# Side-chain replacements in a minibinder against a UPF0033 domain protein

The binder covers a mostly helical surface of a UPF0033 domain-containing protein from unclassified Desulfobacteraceae. A proline, a tryptophan and several leucines and isoleucines form a nonpolar patch, bordered by acidic loop residues and by lysines. The 69-residue minibinder meets this surface mainly with its first two helices. All structures and outcomes here are computed predictions, untested by experiment.

Target sequence: MKRLEDAEKKSDRVLDLRGWSCPWCILKAKSLLLRMSKGQILEVLSTDPEAQINFPLILKKSKDRVIKVEQHKEYFHLFLLRG

Starting binder sequence: SRHEVRFLRRSLRQLRRAIAAGDEAEVRMFRGVVDYLSRLFGEDTDSPAVLRLLDRMRREVDEALRAMQ

In silico complex, binder last:
Amino acid sequence: MKRLEDAEKKSDRVLDLRGWSCPWCILKAKSLLLRMSKGQILEVLSTDPEAQINFPLILKKSKDRVIKVEQHKEYFHLFLLRG
Amino acid sequence: SRHEVRFLRRSLRQLRRAIAAGDEAEVRMFRGVVDYLSRLFGEDTDSPAVLRLLDRMRREVDEALRAMQ
Repeated sequence: MKRLEDAEKKSDRVLDLRGWSCPWCILKAKSLLLRMSKGQILEVLSTDPEAQINFPLILKKSKDRVIKVEQHKEYFHLFLLRG
Repeated sequence: SRHEVRFLRRSLRQLRRAIAAGDEAEVRMFRGVVDYLSRLFGEDTDSPAVLRLLDRMRREVDEALRAMQ
């Protein structure tokens, strides 16, 4: 049990933003990231065809980063690291 | 940058859809969005397009909210 807490690097929160357009996906994701601890991971599901461009763009002035993107047929699955 | 301009244009389009739909709650939320995007994209830019889009969004939010009163 304690090992699982020490290994919380995989994912700490999941935010489903499928169906949301600009700018709502970035605002909702950033708001949640701000409440998370450094080193935690937020997973985001997005149907924005430009998700891979928009998420790094909205994080550019912070230490938060996109560390992984999985492109599926109908949506993107992004992994955001709280910096 | 071109990506910032495109993002702002898409955001403006969503604002205009909310106004046309009479969605006062969404339009009110855009007040905070404009403030945030102004800080994110507007503080360190010399791009006239970025600045014009931010200004236009703010004006359209304010005008829409006054009309909904």

Each replacement is made in the running best, which at first is the starting binder.

## S11D

Binder S11, in helix 1, rests against target P23. With aspartate here, the design is expected to be a weaker binder, and serine stays. D11 still touches the proline, but binder F7 loses its contact with it. A likely cause is the cost of pulling a carboxylate out of water and placing it beside a nonpolar ring.

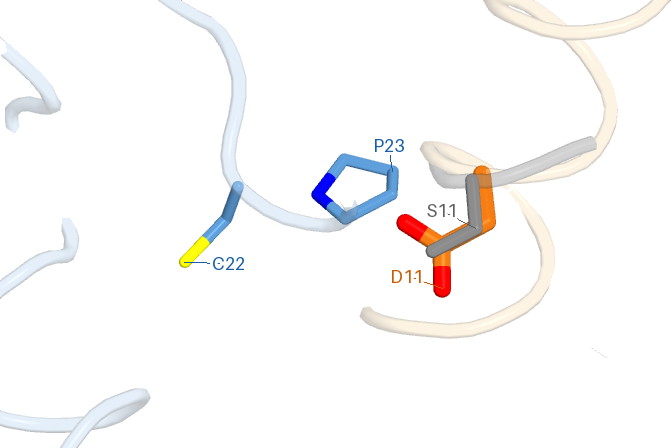
S11D beside target C22 and P23, with the old side chain in gray, the new one in orange and target residues in blue. Throughout, dashed lines are the polar contacts of just the one model drawn; the text counts only contacts that most of the models share.

## Q14R

Further along helix 1, binder Q14 hydrogen-bonds to target S21 and touches P23. Arginine leaves predicted binding about the same and is not kept. R14 retains the proline contact without the hydrogen bond, and binder V33 loses contact with that proline. The bond to the target serine appears dispensable, unless arginine compensates in some other way.

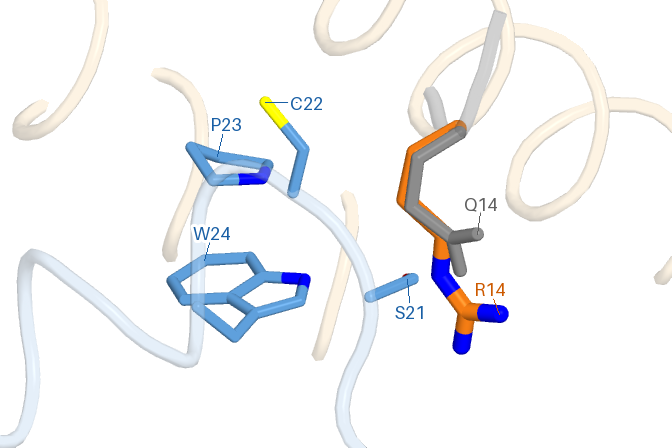
Q14R with target S21, C22, P23 and W24.

## A25R

Binder A25, in helix 2, has no steady contact with the target. The predicted effect of arginine is neutral, so the running best is unchanged. The longer, charged side chain finds no lasting partner on the target either, which probably explains the result.

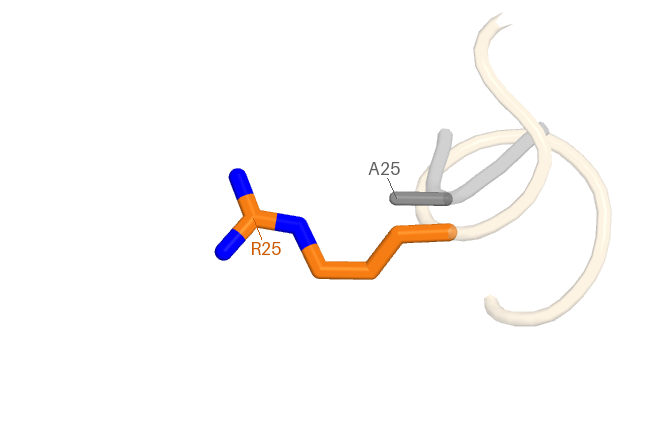
A25R, with no target residue near enough to be drawn.

## V5A

This replacement shortens binder V5, a helix 1 residue that makes no consistent target contact. The design is expected to bind about as well as before, and valine stays. A5 also remains clear of the target, suggesting that the lost methyl groups contribute little to the interface.

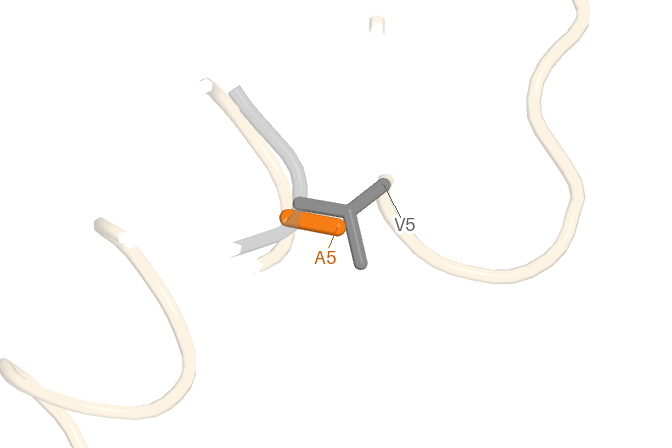
V5A, with no target residue close enough to show.

## F7T

Binder F7, in helix 1, nestles against target C22, P23, I26 and N54. Threonine is predicted to weaken binding greatly and is discarded. The binder can no longer be placed reliably on the target, so no new contacts can be described. A small polar side chain probably cannot replace the broad surface through which the aromatic ring anchors this helix.

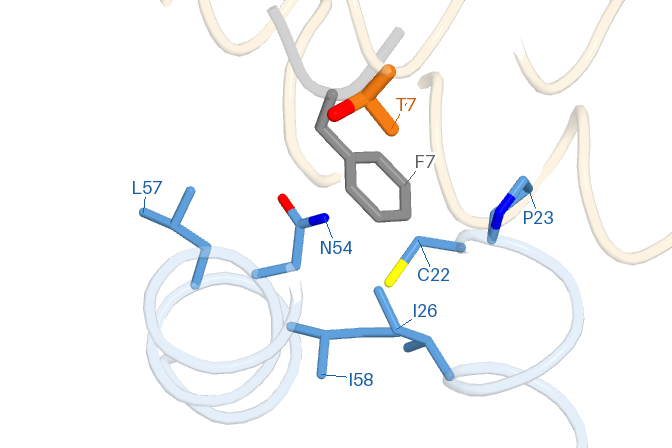
F7T among target C22, P23, I26, N54, L57 and I58.

## S11L

Leucine replaces binder S11, the small residue against target P23. The predicted effect is negative, and the starting binder remains the running best. L11 touches the proline and binder Y36 gains target K30, but binder F7 and V33 both lose target P23, and binder R10 loses target C22. Since aspartate also fares worse, size may be the shared problem: a larger residue seems to displace its neighbors from the target.

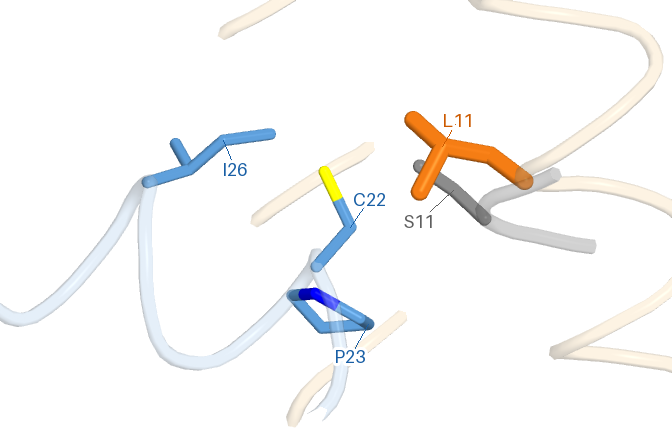
S11L with target C22, P23 and I26.

## V33A

Binder V33, in helix 2, lies against target P23, W24 and L27. Alanine is predicted to strengthen binding, and this design becomes the running best. A33 touches only target W24, so the contacts alone do not explain the gain. Alanine favors a helix more than the β-branched valine does, and it may also ease crowding against the target.

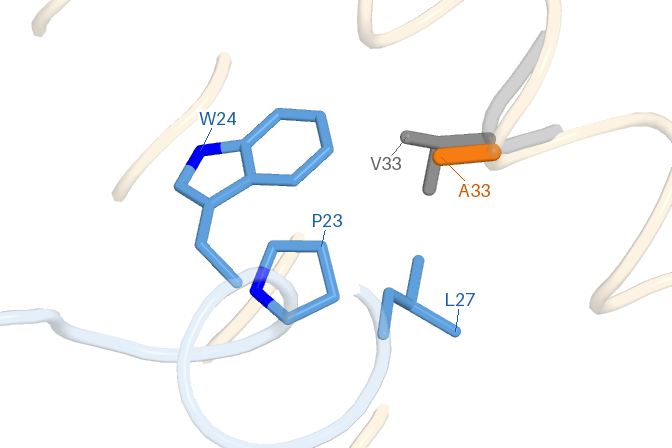
V33A facing target P23, W24 and L27.

## L37F

In the running best, now carrying V33A, binder L37 in helix 2 only grazes target P23, L27 and I58. Phenylalanine makes no clear difference to predicted binding and is not carried forward. The ring makes fuller contact with target P23 and L27, while binder E4 loses target L57. The gain and loss may offset each other.

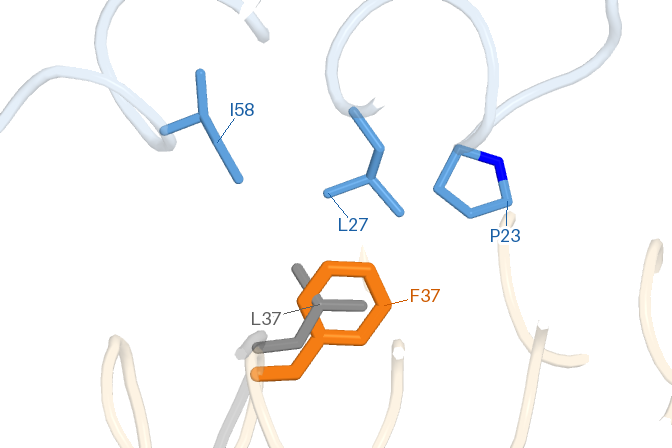
L37F with target P23, L27 and I58.

## E26N

Binder E26, in helix 2, lies against target W24 and forms a hydrogen bond with it. The asparagine design is expected to be a weaker binder, so glutamate stays. N26 loses the bond and scarcely reaches the tryptophan. Glutamate's extra length and charge probably make it a better acceptor for the indole NH.

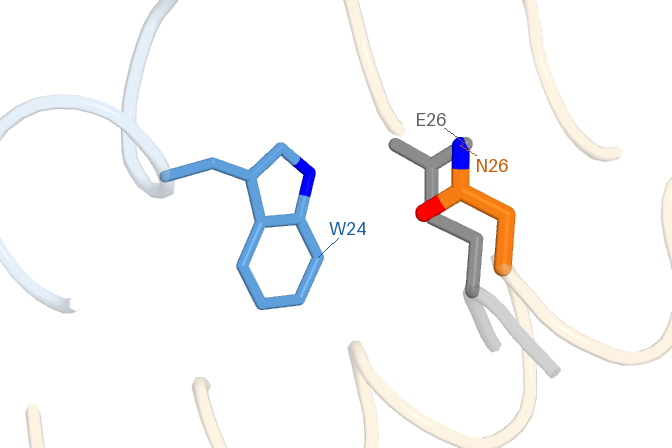
E26N next to target W24.

## E4I

In helix 1, binder E4 touches target L57 and forms a salt bridge with K60. Predicted binding is essentially unchanged with isoleucine, and the replacement is dropped. I4 keeps the leucine contact but cannot form the bridge, and binder F41 loses target K60. A salt bridge at the rim may be worth little because water competes for both charges.

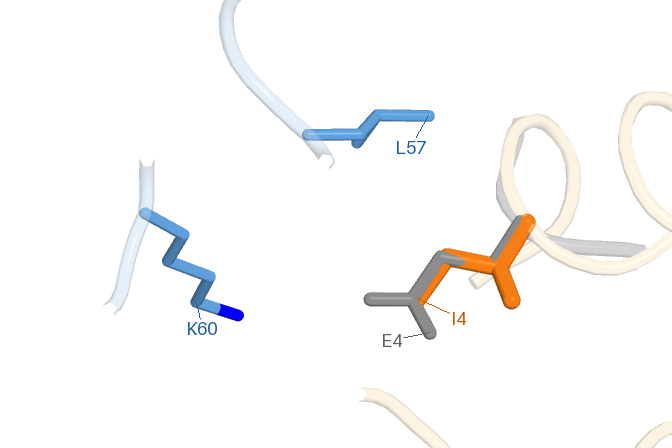
E4I with target L57 and K60.

## S11F

Phenylalanine takes the place of binder S11, whose only target contact is P23. The predicted effect is strongly negative, and serine is retained. F11 reaches target P23, W24 and L27, and binder F7 gains target I58, but binder R10 loses target C22. Despite the added contacts, the ring probably wedges the surfaces out of their preferred fit. Together with aspartate and leucine, it suggests that this position has room only for a small side chain.

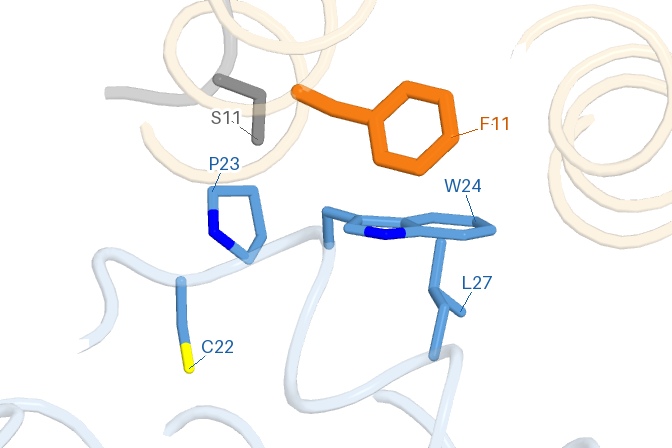
S11F with target C22, P23, W24 and L27.

## L37M

Flexible methionine replaces binder L37, which brushes target P23, L27 and I58. The design is expected to bind much like the running best, which keeps its leucine. M37 settles against target P23. As with phenylalanine, closer contact brings no evident benefit, so the site seems to accept several nonpolar shapes.

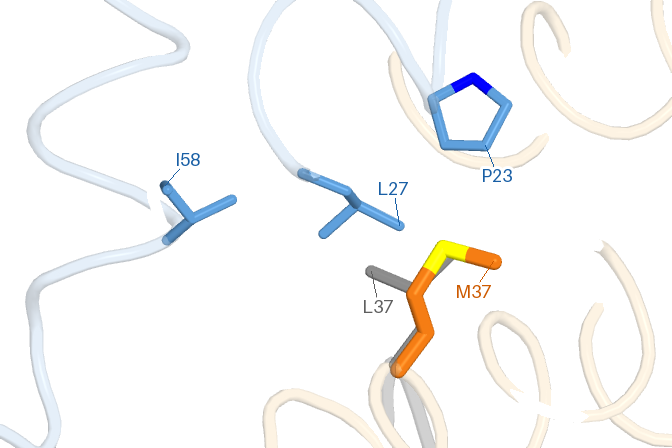
L37M near target P23, L27 and I58.

## Y36F

In the running best, binder Y36 in helix 2 rests on target L27 and I58. Removing its hydroxyl has a neutral predicted effect, and tyrosine stays. F36 keeps both contacts and adds target K30, while binder E4 loses target L57. The ring common to both residues probably does the useful work against these aliphatic side chains.

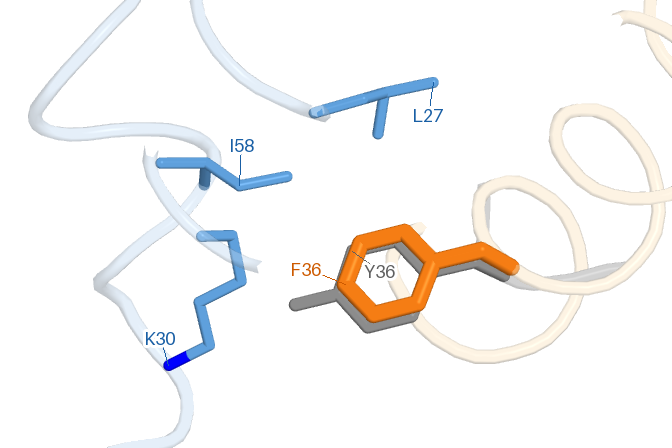
Y36F with target L27, K30 and I58.

## H3E

Binder H3, near the start of helix 1, touches target I53. Glutamate is predicted neither to strengthen nor to weaken binding appreciably, and it is not adopted. E3 contacts target I53 and L57, while binder E4 loses the latter. The leucine contact seems simply to pass between neighbors.

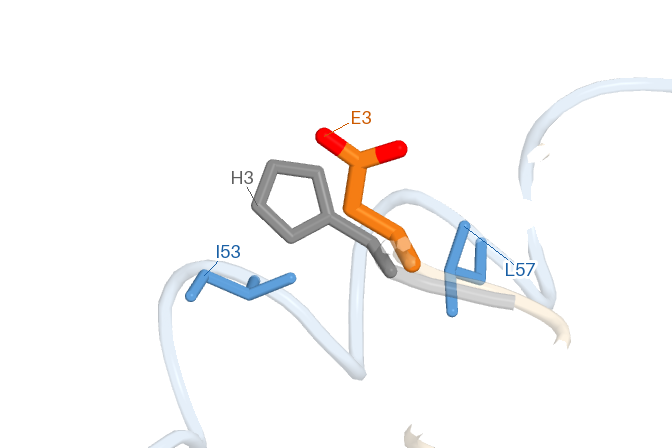
H3E beside target I53 and L57.

## A33L

Leucine replaces binder A33, which touches only target W24. This is predicted to weaken binding, so alanine remains. L33 reaches target P23, W24 and L27, as valine did, and binder Q14 regains target P23. Leucine forms helices readily, so crowding is a likelier explanation than helix preference for why both larger residues trail alanine.

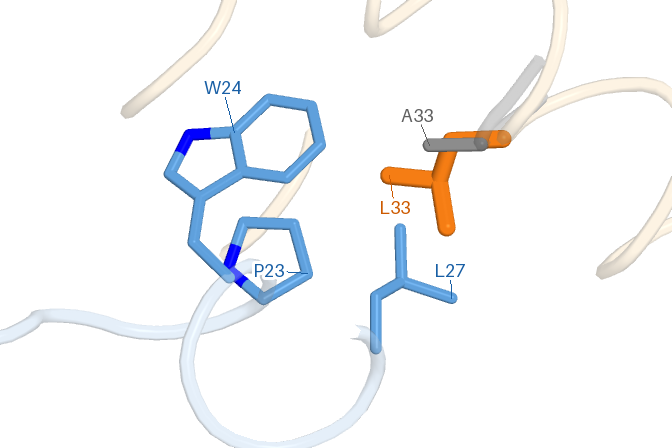
A33L facing target P23, W24 and L27.

## M29Q

Binder M29, in helix 2, leans on target W24. With glutamine, the design is expected to be a stronger binder and becomes the running best. Q29 keeps the tryptophan contact, and binder E43 recovers a salt bridge with target K61 that the starting binder had. A polar amide may suit a partly exposed site better than methionine, although the contacts do not establish the cause.

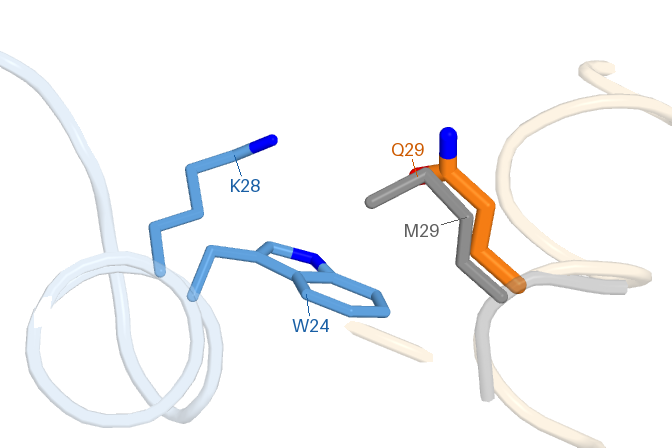
M29Q with target W24 and K28.

## V33A/M29Q

The best design overall carries V33A/M29Q. It is predicted to bind more strongly than the starting binder, and its interface is modelled with confidence.

Final binder sequence: SRHEVRFLRRSLRQLRRAIAAGDEAEVRQFRGAVDYLSRLFGEDTDSPAVLRLLDRMRREVDEALRAMQ

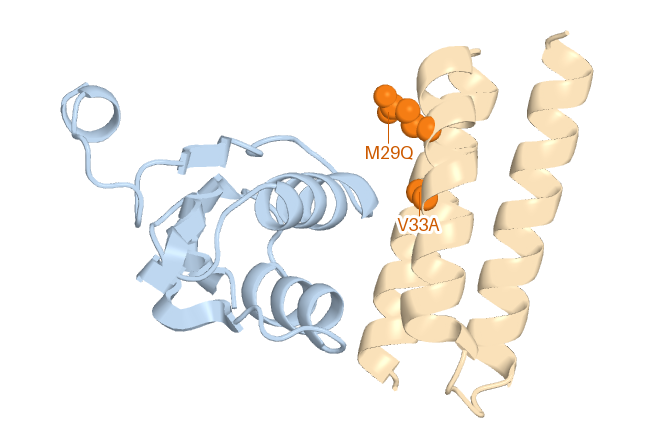
The final complex, with the target in pale blue, the binder in pale orange and the V33A/M29Q side chains as orange spheres.

## What this target wants from a binder

The predictions favor a close fit around target P23 and W24. On the binder, that means an aromatic anchor at F7, small side chains at S11 and A33, a hydrogen-bond acceptor with the reach of E26, and glutamine over methionine at position 29.

Other modelled contacts are present in both the starting and final binders, though no replacement tests them. Binder F30 covers target P23 and W24, and binder R6 and R10 pair with the acidic patch of target D48 and E50. Binder L40 and F41 lie along target L57 to K61, while binder E43 and D44 form salt bridges with that last lysine.

Binder positions 3, 4, 5, 14 and 25 tolerate the replacements tried, as do 36 with an aromatic ring and 37 with a sizeable nonpolar residue. The predictions argue against swapping F7 for a small polar residue, trading E26 for a shorter amide, or adding bulk at 11 or 33, even when that bulk touches more of the target.